The target is a YhcH/YjgK/YiaL family protein from Spirochaetia, possibly a single domain of it, and the binder is a helical minibinder of 63 residues.

Target sequence: MLFDVLDTMEWYIPLYPLMRQVIGIMDRSLPHDDEPGQYLVDGIKYEVLSYANGKDAEIQQAREDQMHIVLEGEELISLQEDKDPSVVLIATEGRFVIFKAGEYYKSSLQVGSSNVVKKVVFTLTQPQS

Starting binder: SSPWERLREVEDRIKSMSLEELLERLNEILRDAIEEGASEEELEEIIRIKQNIINEYLIIKSQ

Co-folded model of the target and the binder:
Amino acid sequence: MLFDVLDTMEWYIPLYPLMRQVIGIMDRSLPHDDEPGQYLVDGIKYEVLSYANGKDAEIQQAREDQMHIVLEGEELISLQEDKDPSVVLIATEGRFVIFKAGEYYKSSLQVGSSNVVKKVVFTLTQPQS
Amino acid sequence: SSPWERLREVEDRIKSMSLEELLERLNEILRDAIEEGASEEELEEIIRIKQNIINEYLIIKSQ
Repeated sequence: MLFDVLDTMEWYIPLYPLMRQVIGIMDRSLPHDDEPGQYLVDGIKYEVLSYANGKDAEIQQAREDQMHIVLEGEELISLQEDKDPSVVLIATEGRFVIFKAGEYYKSSLQVGSSNVVKKVVFTLTQPQS
Repeated sequence: SSPWERLREVEDRIKSMSLEELLERLNEILRDAIEEGASEEELEEIIRIKQNIINEYLIIKSQ
């Protein structure tokens, strides 16, 4: 799991070449204006999600390297290692999280009384040519 | 001092830092390395170490 502030996105281009497309899309505010759904823009896939956070959440597995950016609200994210959460953080505006393919995590957890979140999830992996 | 020595100095002090202070210090190191012309391989290594420090910090603060 990779965690940082959005201002640093360009520094991660060597690790994630598709970060160039993420930056371009975010600079245009496309996910902010998008309805919930799946999109393919500039050769990168992203999904816009809007949901109510809960007291508990199902464990999910990242199928590919994926970048989570909160657009509105906030949620608790926990990285699941073995049988217990190992890392817990608040995902909010101005931050990003990248889960590597194969990592297990929980998201959609309540932060205090805040129960609604809008976020975008970018798939950072390209098909092999 | 080298980026790796500066990273170790930050790691030694993580318990006394806020998250915002930690990120500021780590990002200063990475920015300086970029400006000094570090290779792509060196930048990848610096980023890897930086993320390990952030993960260590988050584990400590989750306890």

The site on the target combines an N-terminal strand (Leu2 to Val5), the helical stretch after it (Thr8 to Leu15) and a further strand (Val87 to Leu89). The binder meets it with its second and third helices. All structures and binding effects here are computed predictions, not experimental findings. Each mutant carries one or more swaps in the binder and is compared with the baseline, the best design so far.

Problem. Binder Glu44 rests on target Leu15, and Ile47 on target Tyr12 and Leu15. What would you expect from E44D/I47A?

Solution. Expect weaker binding, likely. Asp44 still reaches Leu15, but Ala47 only grazes its two partners, and binder Ile54 loses target Phe3. New contacts form elsewhere, but probably do not make up for the lost hydrophobic cover.

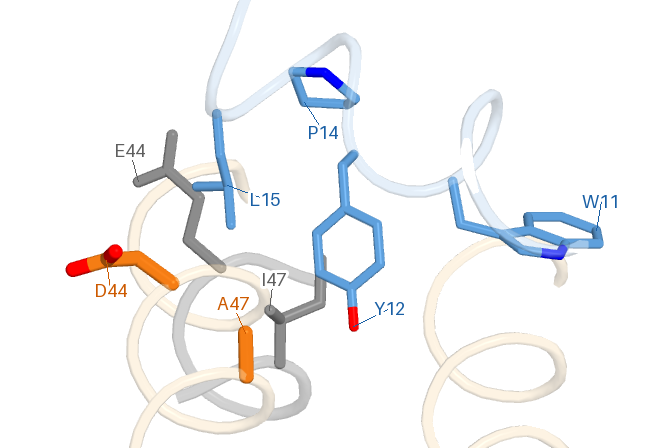
E44D/I47A near target Tyr12 and Leu15, with old side chains gray, new ones orange and target residues blue. The close-ups each come from a single predicted structure, whose polar contacts are dashed; the discussion ignores those that don't recur across predictions.

Problem. Binder Leu19 lies against target Phe3, and Leu58 against target Val87 and Leu89. Is binding enhanced by L19K/L58D?

Solution. No, predicted binding is greatly diminished, and no reliable complex emerges. Both swaps put a charge on a hydrophobic surface, where shedding water is costly, so either could be responsible.

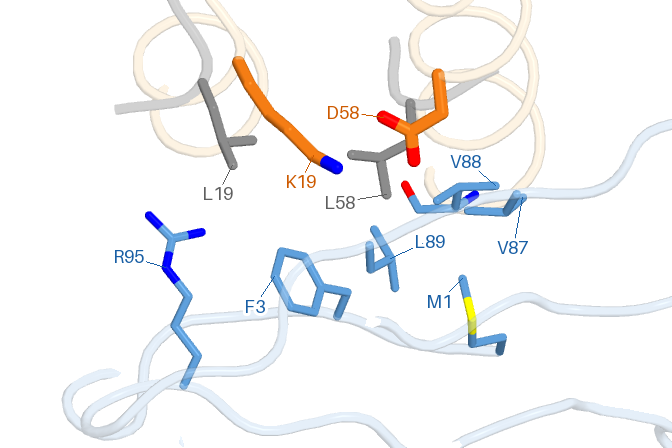
L19K/L58D with target Phe3, Val87 and Leu89.

Problem. Binder Asn27 hydrogen-bonds to target Asp4 and touches Trp11, while binder Glu40 rests on target Pro14. Give me a call on N27Y/E40V: keep, cut, or indifferent?

Solution. Cut; predicted binding worsens sharply, leaving the binder's placement uncertain. Tyrosine may be too bulky for position 27, though its effect cannot be separated from the valine's.

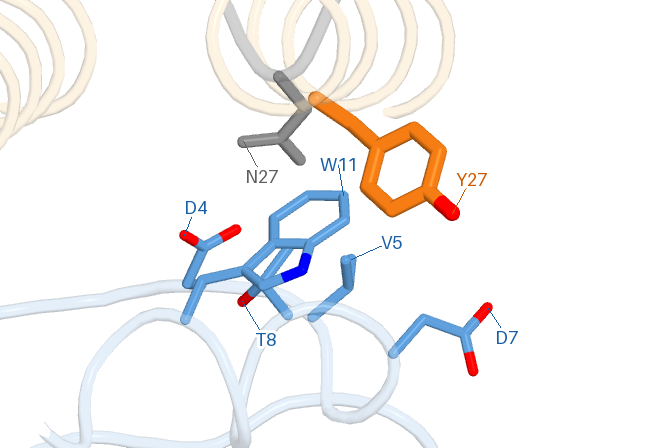
N27Y beside target Asp4, Thr8 and Trp11.

Problem. Binder Asn55 only brushes target Met1 and Val87, and Ile59 packs against Val87. What would you expect from N55F/I59A?

Solution. Expect stronger binding, probably. Phe55 settles on target Leu79 and Val87, while Ala59 keeps only a faint contact with Val87. The ring plausibly covers hydrophobic surface that asparagine left unused. Both swaps enter the baseline.

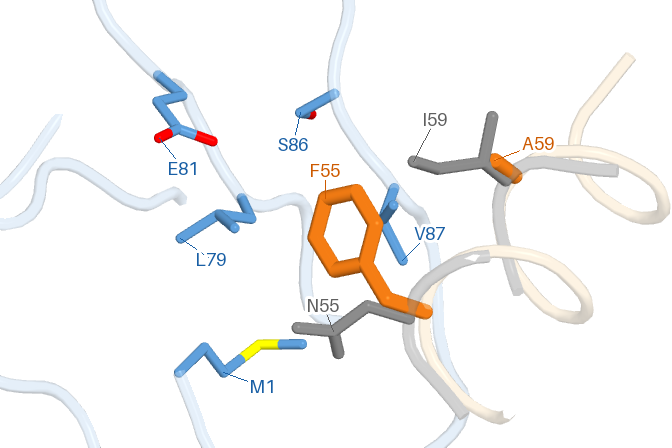
N55F/I59A with target Met1, Leu79 and Val87.

Problem. Binder Glu44 touches target Leu15, and Leu58 covers target Val87 and Leu89. Does E44D/L58E enhance binding?

Solution. No, modelled binding is much diminished, with no dependable binding position. This is the second acid at 58 to accompany such a result, suggesting that the patch needs a nonpolar partner, although neither acid is tested alone.

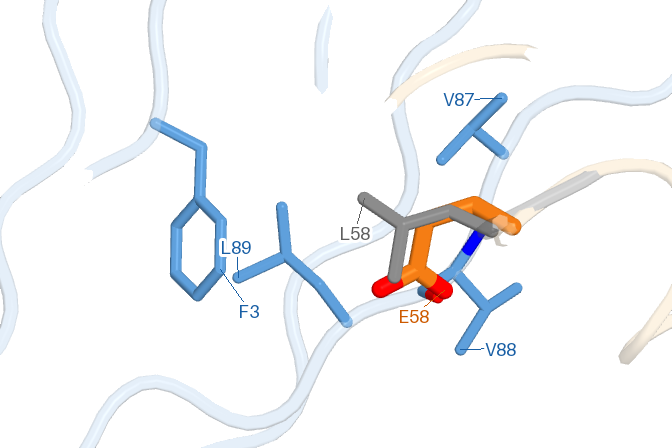
L58E, laid onto the earlier design's pose, by target Phe3, Val87 and Leu89.

Problem. Binder Ser62 hydrogen-bonds to the backbone of target Val88. Keep, cut, or indifferent on S62Y?

Solution. Cut; computed binding worsens greatly. Tyr62 hardly meets Val88 and the hydrogen bond is gone, although binder Phe55 gains target Met1. Tyrosine's hydroxyl, at the far end of a rigid ring, probably cannot reach the backbone site that serine uses.

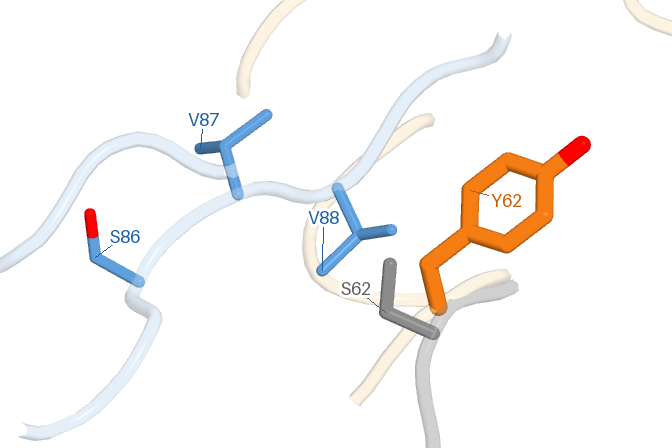
S62Y next to target Ser86, Val87 and Val88.

Problem. Binder Gln51 packs against target Leu2 and hydrogen-bonds to both Tyr12 and the backbone of Phe3. What would you expect from Q51S?

Solution. Expect weaker binding. Ser51 makes only glancing contact with target Met1 and Leu2, and both hydrogen bonds disappear. Serine is polar, but apparently too short to bridge the target's strand and helix.

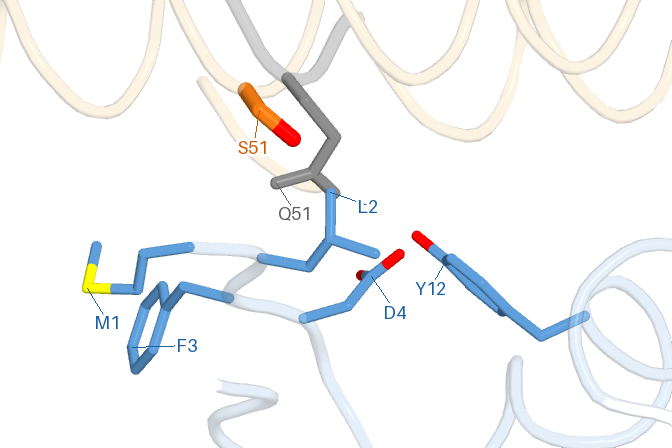
Q51S among target Leu2, Phe3 and Tyr12.

Problem. Binder Leu23 skims target Phe3, Asp4 and Val5, and Ile34 rests on target Trp11. Is binding enhanced by L23F/I34V?

Solution. Yes, enhanced in the prediction. Phe23 packs against all three strand residues, Val34 retains Trp11, and binder Leu58 gains target Phe3. Binder Asn27 loses its contacts with target Asp4 and Trp11, and binder Lys50 its hydrogen bond to target Tyr12. Fuller coverage of the strand may outweigh these losses, though the smaller residue at 34 could also help. Both swaps join the baseline.

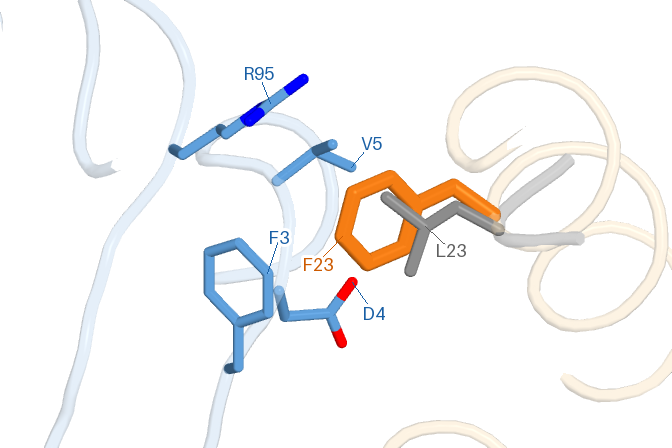
L23F alongside target Phe3, Asp4 and Val5.

Problem. Binder Glu20 forms a salt bridge with target Arg95, and Ala59 lightly touches target Val87. What is your call on E20A/A59I?

Solution. Indifferent; predicted binding is about flat, so the baseline stands. Ala20 has no stable partner, and Ile59 only brushes target Ser86 and Val87. Unless the swaps cancel, neither the salt bridge nor bulk at 59 matters much, which points to Phe55 as the source of the earlier gain.

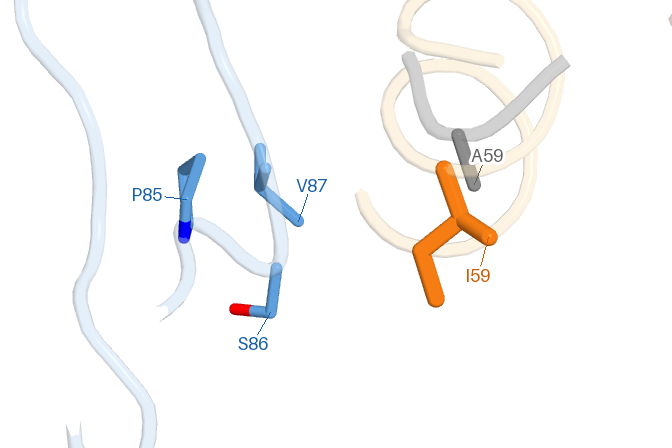
A59I near target Pro85, Ser86 and Val87.

Problem. Binder Glu44 lies on target Leu15, and Lys50 forms a salt bridge with target Asp4. What would you expect from E44Y/K50M?

Solution. Expect far weaker binding, with no trustworthy docked structure. Methionine cannot pair with the charge of Asp4, and tyrosine may crowd the target helix. Either could explain the result.

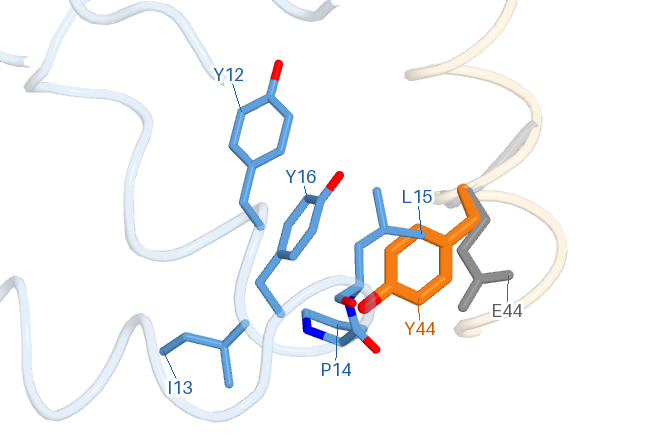
E44Y, laid onto the earlier design's pose, beside target Tyr12, Pro14 and Leu15.

Problem. Binder Gln51 touches target Leu2 and hydrogen-bonds to Tyr12 and the Phe3 backbone, while the binder's terminal Gln63 rests on target Pro85. Is binding enhanced by Q51L/Q63Y?

Solution. No, it is predicted to fall steeply. Leu51 packs against Leu2 and Tyr12 but cannot hydrogen-bond, Tyr63 finds no lasting contact, and binder Glu44 loses target Leu15. Taken with Q51S, this suggests that position 51 needs both reach and polar groups, though Tyr63 may share the blame.

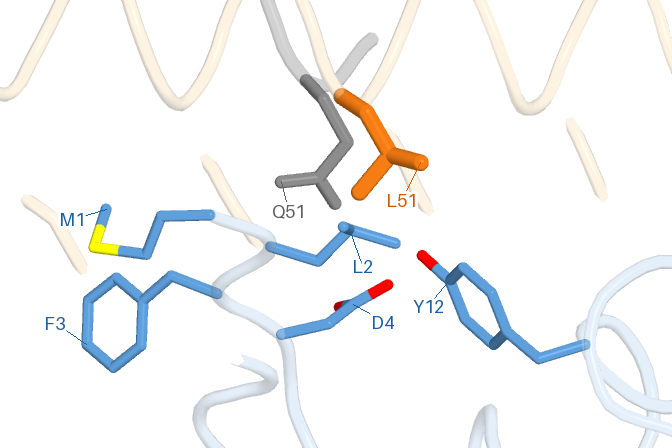
Q51L with target Leu2, Phe3 and Tyr12.

Problem. Binder Val34 sits against target Trp11. Give me a call on V34S.

Solution. Keep; predicted binding improves, and this mutant becomes the baseline. Ser34 still touches Trp11, so the contacts do not explain the gain. A small polar side chain may simply sit more comfortably beside the ring.

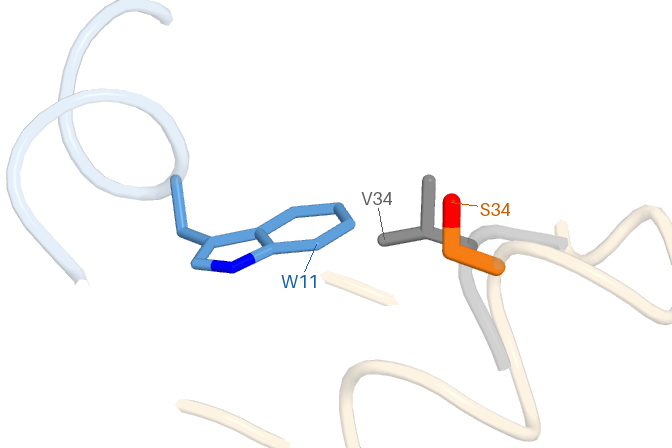
V34S against target Trp11.

Problem. Binder Glu40 touches target Pro14, and Gln51 links target Leu2, Phe3 and Tyr12. What would you expect from E40M/Q51R?

Solution. Expect much weaker binding; the binder can no longer be placed reliably. Arginine is longer than glutamine and charged, and its side chain cannot accept a hydrogen bond, so it probably fits this junction poorly. Met40 may also contribute.

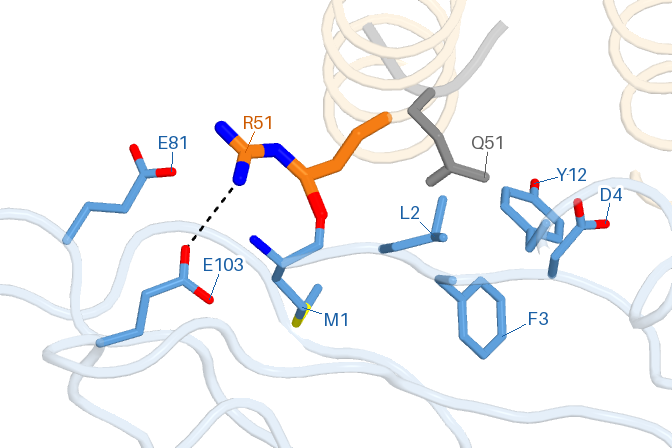
Q51R near target Leu2, Phe3, Asp4 and Tyr12.

Problem. Binder Glu40 rests on target Pro14, while Ser62 touches target Val87 and hydrogen-bonds to the Val88 backbone. Does E40H/S62Q enhance binding?

Solution. No, modelled binding is diminished. His40 largely slips off Pro14, whereas Gln62 keeps the hydrogen bond and packs against both valines. The cost may therefore lie at 40, or in fixing a longer, more flexible side chain at 62.

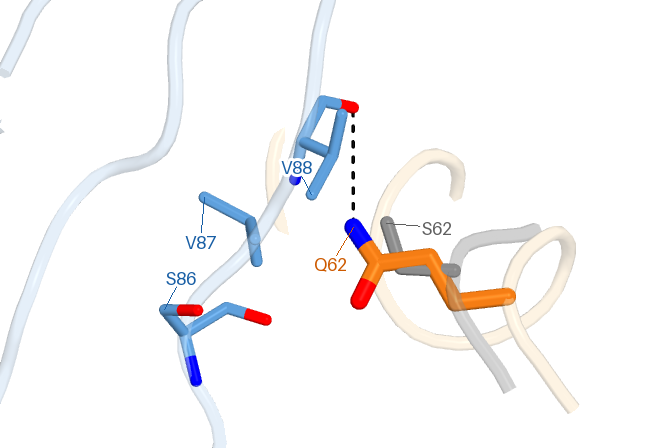
S62Q beside target Val87 and Val88.

Problem. Binder Phe23 covers target Phe3, Asp4 and Val5, and Leu30 lies against target Trp11. Keep, cut, or indifferent on F23R/L30Y?

Solution. Cut; predicted binding worsens severely, and no convincing complex forms. Arginine brings a charge to a largely hydrophobic spot near target Arg95, and tyrosine may crowd Trp11. Their effects cannot be separated.

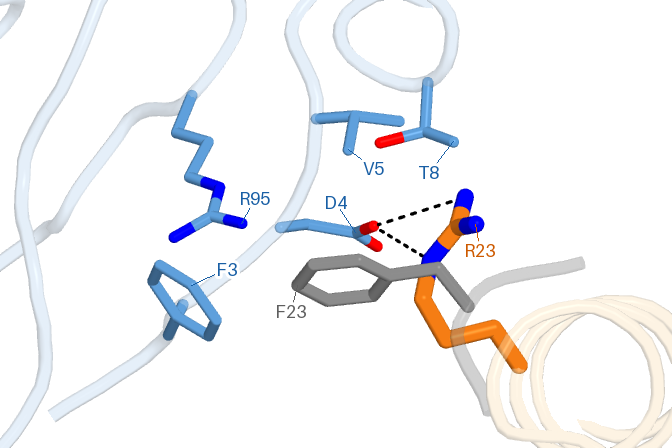
F23R with target Phe3, Asp4, Val5 and Arg95.

Problem. Binder Phe23 spans target Phe3 to Val5, and Ser34 touches target Trp11. What would you expect from F23S/S34L?

Solution. Expect far weaker binding. Ser23 only grazes target Asp4 and Arg95, while Leu34 stays on Trp11. Other contacts shift too: binder Leu19 moves from target Phe3 to Arg95, and Glu40 and Glu44 lose target Pro14. Removing the ring probably uncovers the strand, and leucine restores bulk where smaller residues have fared better.

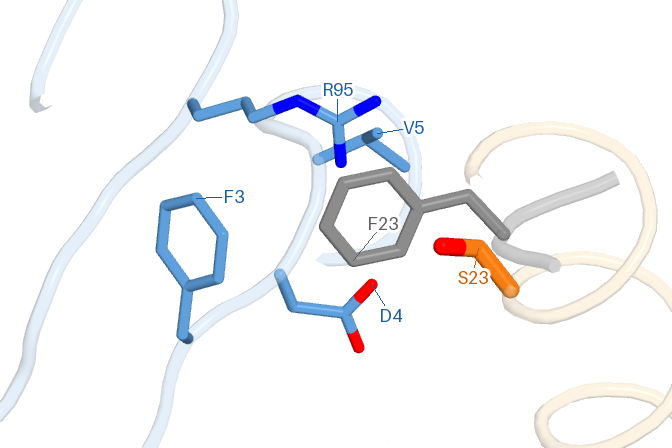
F23S by target Phe3, Asp4, Val5 and Arg95.

Problem. Binder Glu44 contacts target Pro14 and Leu15, and Ile54 contacts target Phe3. Is binding enhanced by E44W/I54F?

Solution. No, computed binding is greatly diminished. Trp44 keeps only Leu15, Phe54 touches Phe3 and target Asp4, and binder Phe23 gains target Arg95. The contacts alone hardly explain so large a drop. The rings may strain the fit, or Phe54 may shield the charge of Asp4 from water.

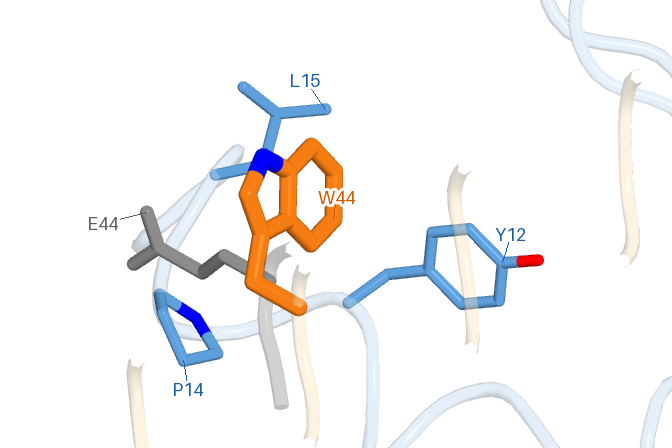
E44W near target Tyr12, Pro14 and Leu15.

Problem. In this baseline, binder Asn27 packs against target Thr8. What is your call on N27D?

Solution. Cut; predicted binding worsens sharply. Asp27 makes only faint contact with target Val5 and Thr8. Since the side chain is almost the same size, the likely cause is its new negative charge, repelled by nearby target Asp4.

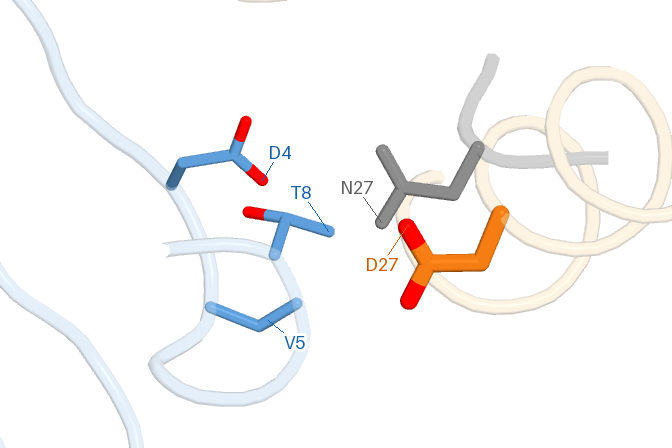
N27D beside target Asp4, Val5 and Thr8.

The best design overall is the baseline reached with V34S. Relative to the start it carries L23F/I34S/N55F/I59A, and it is predicted to bind far better, with a confidently modelled interface.

Final binder: SSPWERLREVEDRIKSMSLEELFERLNEILRDASEEGASEEELEEIIRIKQNIIFEYLAIKSQ

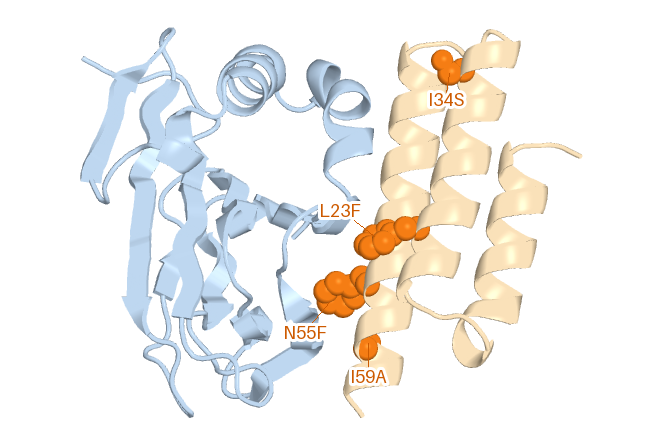
The whole final complex, with the target pale blue, the binder pale orange and side chains that differ from the start as orange spheres.

The predictions favor hydrophobic cover over the target's strands. Binder Phe23 lies across target Phe3 to Val5, Phe55 covers target Leu79 and Val87, and Leu58 spans target Phe3, Val87 and Leu89, with binder Leu19 and Ile54 also on Phe3. Along the target helix they favor binder Leu30 and Ile47 and a small serine at 34, with the glutamates at 40 and 44 retained.

They also favor a few well-placed polar side chains on the binder: Gln51 bonding to target Tyr12 and the Phe3 backbone, Ser62 bonding to the target's Val88 backbone, a neutral Asn27, and probably Lys50 paired with target Asp4. Binder positions 20 and 59 look tolerant.

The clearest things to avoid, each seen in a single swap, are an acid at 27, tyrosine at 62 and a shortened side chain at 51. With less certainty, because the swaps come in pairs, the predictions also disfavor charges at 19, 23 and 58, very small residues at 23 and 47, and aromatic rings at 27, 30, 44 and 54.